# Minibinder variants against a bacterial SRPBCC domain protein

A loop phenylalanine, set between leucines at the edge of a hydrophobic helix, was the most distinctive residue of this site on a bacterial ligand-binding SRPBCC domain-containing protein. All structures and binding outcomes here were predicted by computation, and none came from an assay.

Target sequence: MPVIYLETLIAAPAARCFDLSRSIDLHQLSTAATQETAVAGITEGLINLNQEVTWRAKHFGIWQHLTSKITAFERPTYFVDEMVQGSFRRFHHTHSFKYNNELTTMQDIFDYTSPLGILGKLADKLFLKKYMTQLLQQRNLVIKAYAESERWQEVLPQE

Starting binder, 65 residues: NWAIEDTEFIIMILLRIIMILTRKIAKESDGYKRRGMERLRRMLRRALRRKQRKLARLRAEAAAQ

This is the structural model for those sequences.
């Protein structure tokens, strides 16, 4: 039901932005506020097609697990992750990258359905969509910062 | 295990909505609108108590395994 659309301009090659976006290590570094940790599946390095990761994170004072899977993958143009198990009814997150004039346009389409029918819709309106948007924005700022500096070398393989 | 986390998520949503409604009620000067929000908050508080009992039951069942 809710769809979050974000666009981030990054002064770096598309392949670097693509790989940073699928780095389990970078995601854990970027989410100190939620204390998000990869606890199952691929727990380090770069996640690939058909691989899963289970995240444990603290949201609004409660610990939650969420397992997602990469279901579509075309480096360096786009990839998709979808929820396998979690407290949402579903989510579908498209990450796309287009390089032009020394800039990569990174787009996020995060399409999710909260549980609980009308109560979920009320939560989305009052606080939940905004919270999810802020989490994605923070993630994207970290990706941009690493991609545009020398710091991408801390998380991506040299070869 | 997932039933526990799902129930915890519902409780979190209820607590957050109740908190937001309480702030709105405190600021609302229109008695008709305020009473409407107060009715909704009472409904949500009842739903919250039901889910808290469910969570306690689920945790007891999990501990018995």
């Amino acid at each position: 039901m809710p769809v979050i659309y974000l666009e981030t301009l990054i002064a770096a090659p598309a392949a670097r932005c693509f790989d940073l976006s699928r780095s389990i290590d970078l995601h854990q570094l970027s989410t100190a506020a939620t204390q998000e940790t990869a606890v199952a599946g691929i727990t380090e390095g770069l996640i690939n097609l058909n691989q899963e990761v289970t995240w444990r994170a603290k949201h609004f004072g409660i610990w939650q697990h969420l397992t997602s899977k990469i279901t579509a993958f075309e480096r360096p143009t786009y990839f998709v992750d979808e929820m396998v198990q979690g407290s949402f009814r579903r989510f579908h997150h498209t990450h796309s990258f287009k390089y032009n004039n020394e800039l990569t346009t990174m787009q996020d389409i995060f399409d999710y359905t909260s549980p609980l029918g009308i109560l979920g819709k009320l939560a989305d309106k009052l606080f939940l969509k905004k919270y999810m948007t802020q989490l994605l924005q923070q993630r994207n700022l970290v990706i941009k910062a690493y991609a545009e500096s020398e710091r991408w070398q801390e998380v991506l393989p040299q070869e | 295990n997932w039933a526990i986390e799902d129930t915890e998520f519902i409780i979190m949503i209820l607590l957050r909505i109740i908190m937001i409604l309480t702030r709105k009620i405190a600021k609302e000067s229109d008695g008709y609108k305020r009473r409407g929000m107060e009715r909704l908050r009472r409904m949500l508080r009842r739903a919250l108590r039901r889910k808290q009992r469910k969570l306690a039951r689920l945790r007891a069942e999990a501990a018995a395994q």

That phenylalanine, target F127, adjoined a helical face made of L119, L122, A123 and L126. The site also included the target's F60, the strand from I62 to T67, the stretch from Q85 to F88, and the loop residues P115 and L116. The binder laid its first helix across this surface. Each mutation was made in the best binder so far, called the reference, and compared with it.

Round 1. R16K exchanged one basic residue for another in the binder's first helix, where the arginine lay against target F60 and F127. The calculation showed no preference, and the starting design remained the reference. Lysine kept F127 but lost F60, suggesting that the contact with F60 from this position contributed little.

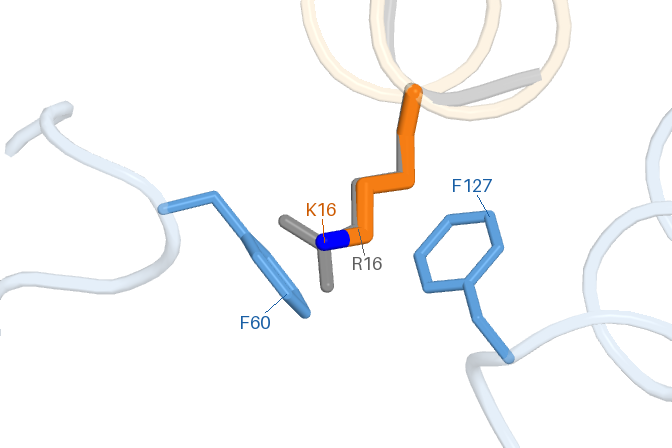
R16K beside target F60 and F127, with the old side chain in gray, the new one in orange and target residues in blue. In every panel, a dashed line is a polar contact in that particular model; the text counts only contacts that most of the models share.

Round 2. W2P replaced the tryptophan at the start of the first helix, which rested on target H65 and Q85. The mutation was computed to be neutral and was not kept. Proline only grazed Q85. It is often tolerated in the first turn of a helix, and the large ring was apparently dispensable.

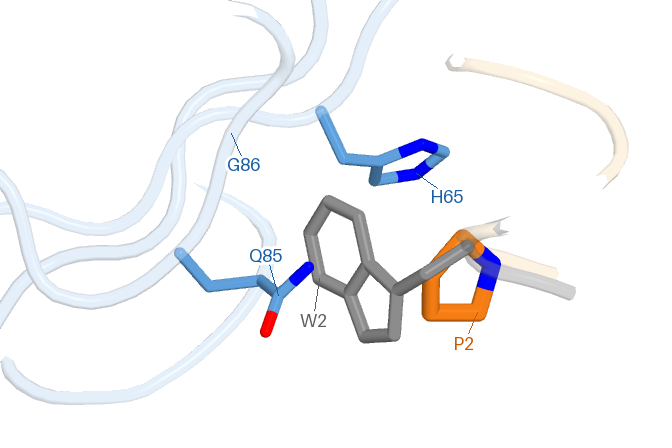
W2P with target H65, Q85 and G86.

Round 3. R16I put a branched hydrocarbon in place of the arginine that met target F60 and F127. The calculation rated it level with the reference, which stayed in place. Isoleucine reached both rings, while binder M12 lost its contact with F127, so any benefit may have been offset.

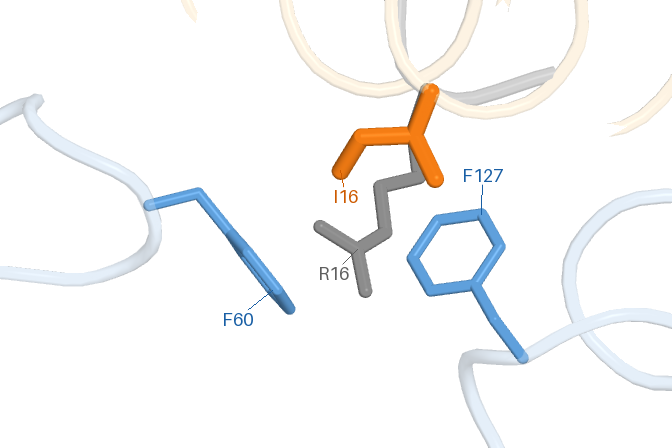
R16I with target F60 and F127.

Round 4. W2M swapped the ring lying on target H65 and Q85 for a flexible nonpolar chain. Predicted binding was essentially unchanged, and tryptophan was retained. Methionine left H65 and settled against target Q85 and G86, which seemed to be an even trade.

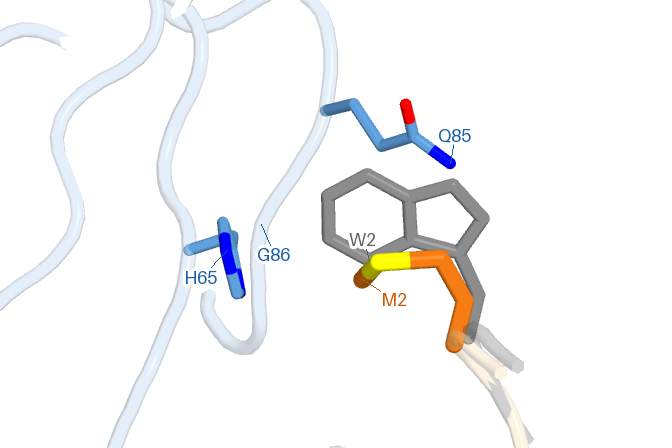
W2M near target H65, Q85 and G86.

Round 5. W2F placed a smaller aromatic ring where tryptophan touched target H65 and Q85. This was neither favored nor disfavored, so the reference stood. Phenylalanine held only Q85. Together with proline and methionine, it implied that position 2 had no strict requirement for size or shape.

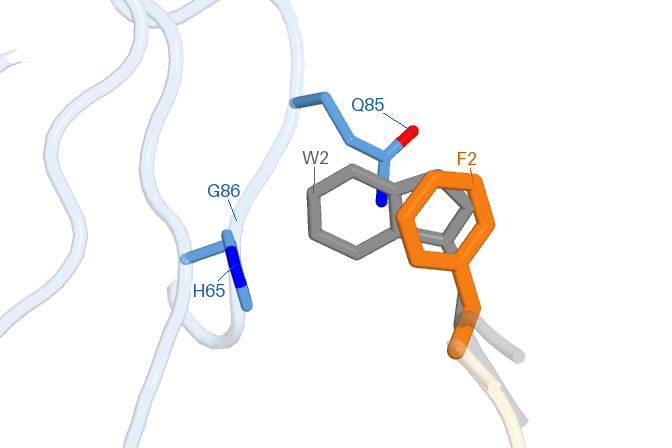
W2F alongside target H65, Q85 and G86.

Round 6. D6A removed a first-helix carboxylate that only brushed target G86 and S87. The calculation favored the mutation, and it entered the reference. Alanine made just a glancing contact with S87, so new packing did not explain the gain. Alanine may have stabilized the helix, or spared the cost of partly shielding an unpaired charge from water.

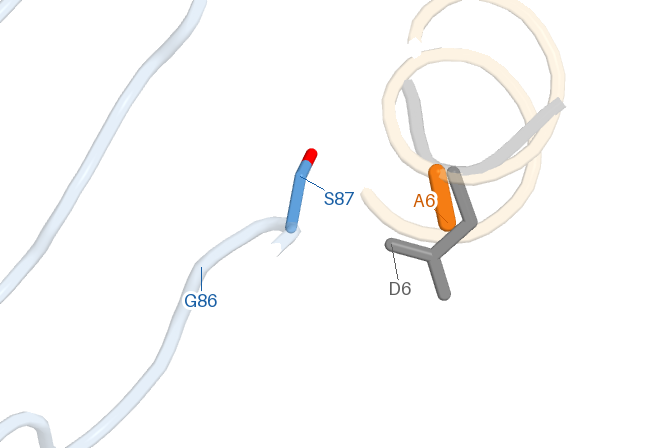
D6A with target G86 and S87.

Round 7. E8Y introduced an aromatic ring at a first-helix glutamate that skimmed target I62, W63 and Q64. It was computed to be unfavorable and was dropped. Tyrosine leaned on I62, and target F127 lost binder M12 while gaining binder I13. The ring may have shifted the helix into a poorer fit, despite making a hydrophobic contact of its own.

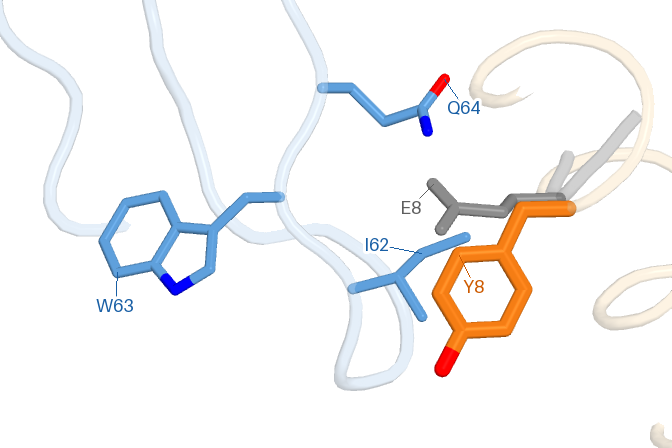
E8Y beside target I62, W63 and Q64.

Round 8. F9N substituted a small polar amide for the first-helix phenylalanine seated among target Q64, S87 and P115. The calculation strongly disfavored it, and F9 stayed. No reliable bound arrangement emerged, so the asparagine's contacts could not be assigned. The ring probably served as an anchor, filling a space between the target's strand and loops that asparagine could not.

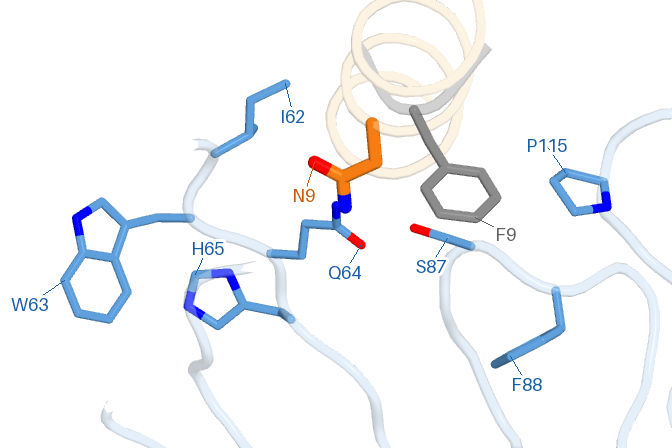
F9N among target I62, W63, Q64, H65, S87, F88 and P115.

Round 9. I10E placed an acid on the first helix, where isoleucine had touched target L116. This was computed to be highly favorable, making D6A/I10E the reference. Glutamate lay along both P115 and L116 of the target. Binder W2 also reached target L66, binder L14 reached L116, and binder E5 gained a backbone hydrogen bond with target S87. The helix appeared to seat better, perhaps because glutamate could rest its carbon chain on the loop while keeping its charge in water.

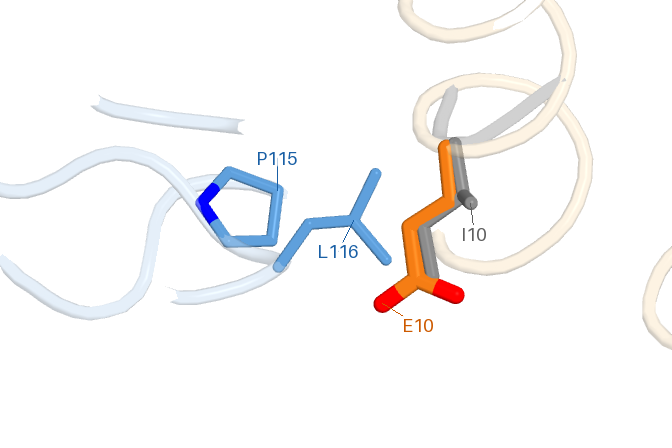
I10E with target P115 and L116.

Round 10. E10R reversed the charge of the side chain lying along target P115 and L116. The reversal was disfavored by the calculation, so glutamate remained. Arginine kept both contacts, although binder L14 lost L116. Target R89 lay nearby, and repulsion between the positive charges was a plausible cause, though no direct contact established it.

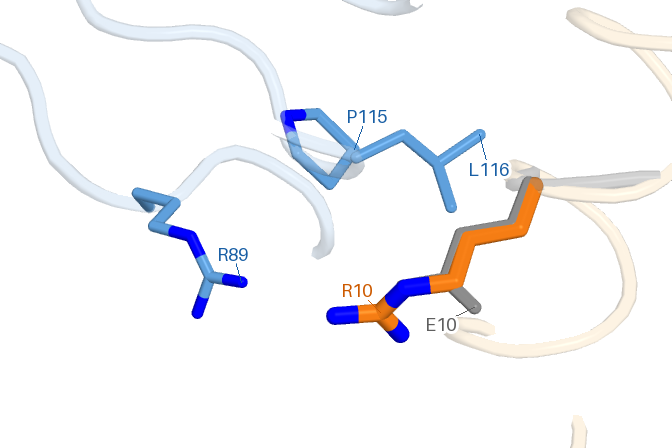
E10R near target R89, P115 and L116.

Round 11. M12W enlarged the first-helix methionine that fitted against target F60, I62 and F127. The result was computed to be unfavorable, and the mutation was discarded. Tryptophan kept the phenylalanines but lost I62. Binder F9 traded target Q64 for F88 and L128, and binder I17 gained F127. Binder I13 left target A123, and the backbone hydrogen bond between binder E5 and target S87 disappeared. The rigid ring probably displaced a helix that methionine had allowed to sit comfortably.

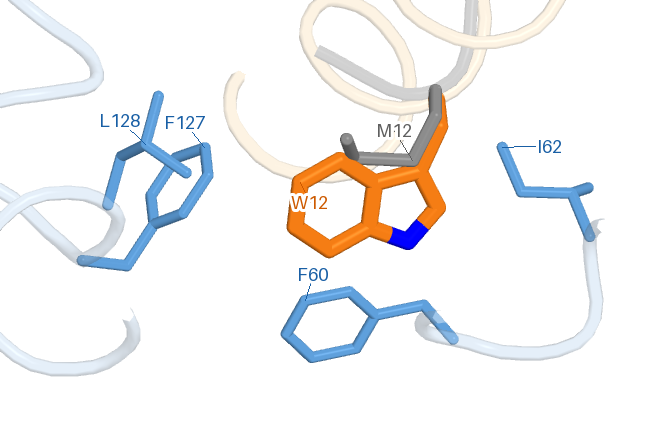
M12W with target F60, I62, F127 and L128.

Round 12. L44A shortened a leucine in the binder's second helix that pressed on target L119. It was favored by the calculation, and the reference became D6A/I10E/L44A. Alanine scarcely reached L119, but binder L14 and I17 now met it, and binder F9 gained target F88. Binder E5 lost its backbone hydrogen bond with target S87, and binder I13 lost target A123. Trimming the second helix likely made room for L119 against the first.

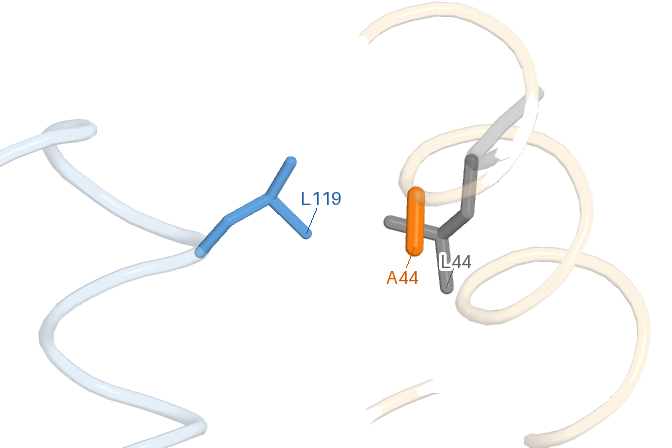
L44A beside target L119.

Round 13. A6T added a hydroxyl and a branch to the alanine that lightly touched target S87. The calculation was indifferent, and alanine was kept. Threonine grazed target G86 and S87, while binder F9 lost target F88. Since threonine is a poorer helix former than alanine, the earlier gain here may have owed more to removing aspartate's charge.

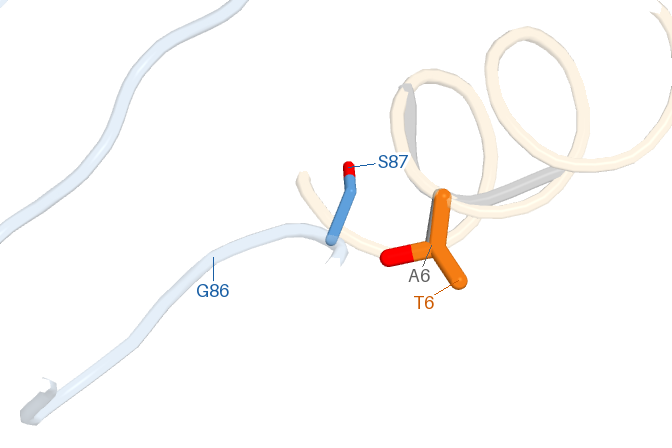
A6T with target G86 and S87.

Round 14. M37L altered a second-helix methionine that had no persistent contact with the target. It was computed to make no real difference and was not carried forward. Leucine also stayed clear of the target, as might be expected for a conservative exchange outside the interface.

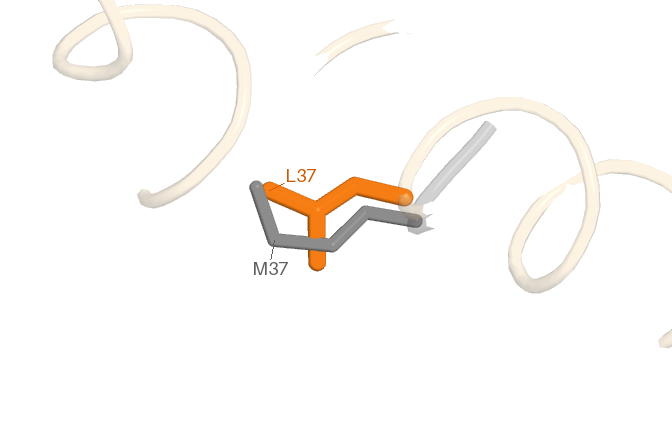
M37L, with no target residue close enough to be drawn.

Round 15. L21W put a bulky ring farther along the first helix, where leucine just reached target L122. The calculation disfavored it, leaving the reference unchanged. Tryptophan covered target L122 and L126, and binder L40 and A44 closed on target L119, but binder I17 lost L126. The added contacts may have come at the expense of better packing by I17.

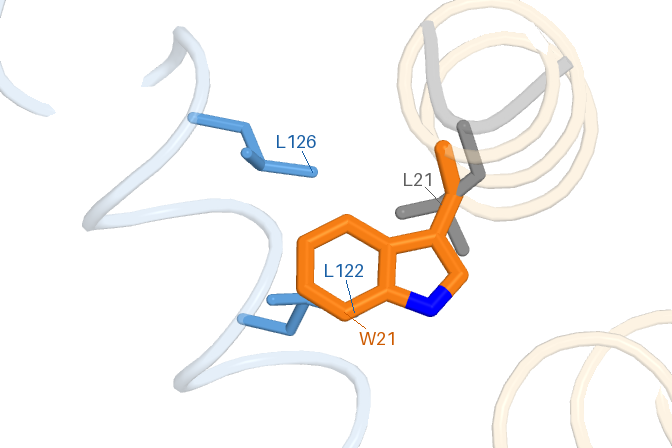
L21W near target L122 and L126.

Round 16. E10D shortened the acid resting on target P115 and L116. The two acids came out about equal in the calculation, and glutamate stayed. Aspartate retained only L116. With isoleucine and arginine both ranking below glutamate, this suggested that negative charge mattered more than reaching P115.

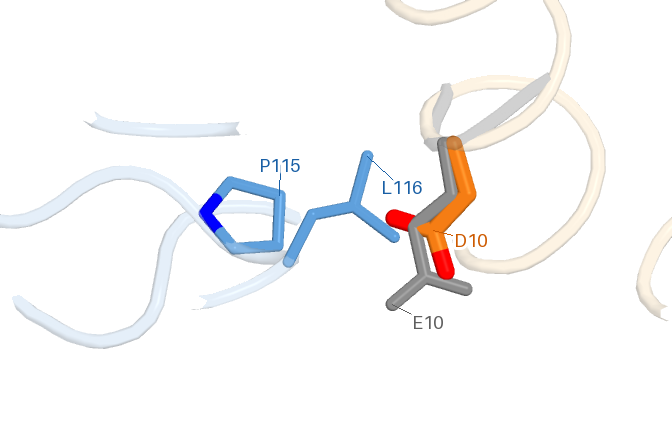
E10D alongside target P115 and L116.

Round 17. E5F replaced a first-helix glutamate that lay against target Q64 and H65, with a backbone hydrogen bond to Q64 and hydrogen bonds to the backbone and side chain of H65. The mutation was computed to be neutral and was not adopted. Phenylalanine kept the backbone bond to Q64 and the packing on H65, but lost the hydrogen bonds to H65. Binder W2 gained target T54, and binder F9 lost target F88. Aromatic packing may have compensated for polar bonds that had to compete with water.

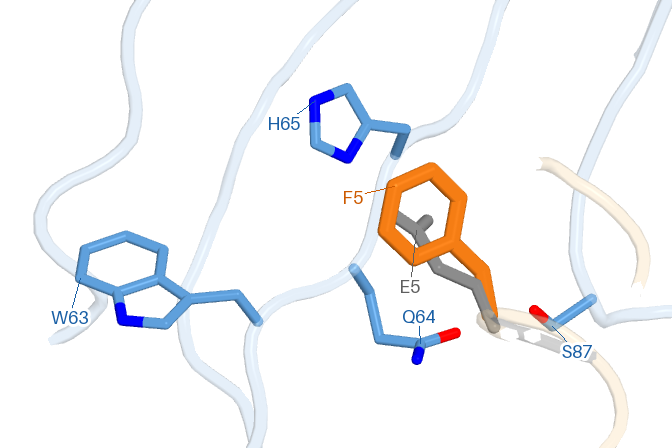
E5F with target W63, Q64, H65 and S87.

Round 18. R16I was made again, now in the D6A/I10E/L44A reference, where arginine still contacted target F60 and F127. The calculation favored neither version, and arginine remained. Isoleucine met both rings, binder I13 replaced M12 against F127, and binder F9 lost target F88. As before, contacts seemed to be redistributed without a net benefit.

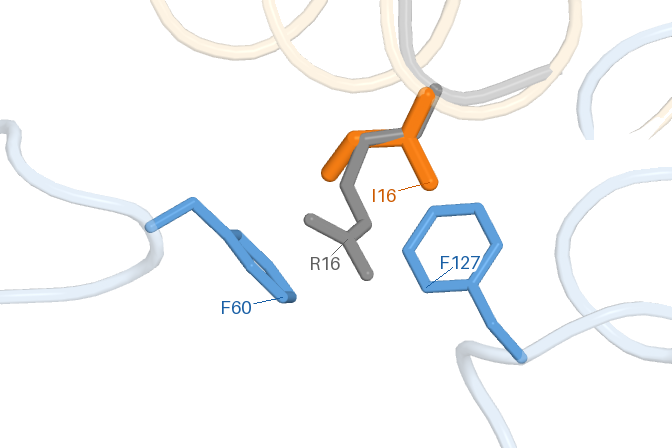
R16I beside target F60 and F127.

The best design overall carried D6A/I10E/L44A. It was strongly favored over the start by the calculation, and its interface was predicted with confidence.

Final binder sequence: NWAIEATEFEIMILLRIIMILTRKIAKESDGYKRRGMERLRRMARRALRRKQRKLARLRAEAAAQ

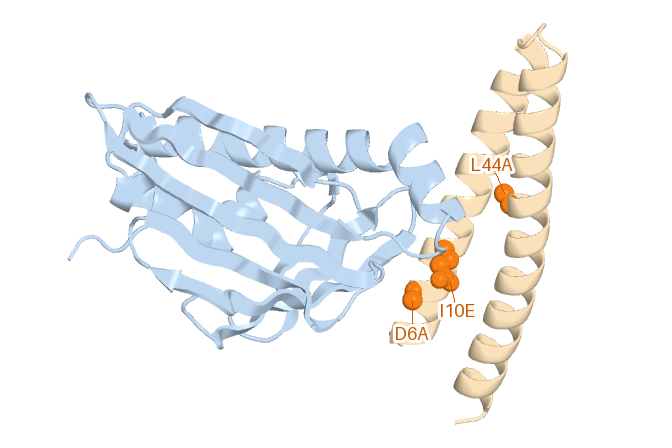
The whole final complex, with the target in pale blue, the binder in pale orange and the side chains of D6A/I10E/L44A as orange spheres.

For this target, the predictions favored a helix with a closely fitted hydrophobic face. Binder F9 appeared to be the anchor, holding its ring among target Q64, S87, F88 and P115, while the flexible binder M12 suited target F60, I62 and F127. Binder I13, L14, I17 and I20 covered the target's nonpolar surface from P115 to F127, supported by L40 and M43 of the second helix, although none of these was varied.

Around that face, the predictions preferred an acid at binder position 10, a small uncharged residue at 6, and alanine over leucine at 44. Positions 2, 5 and 16 contacted the target but tolerated every substitution tried. The binder changes to avoid were a small polar residue at 9, a positive charge at 10, and large aromatic rings at 8, 12 or 21, which weakened predicted binding even where they added contacts.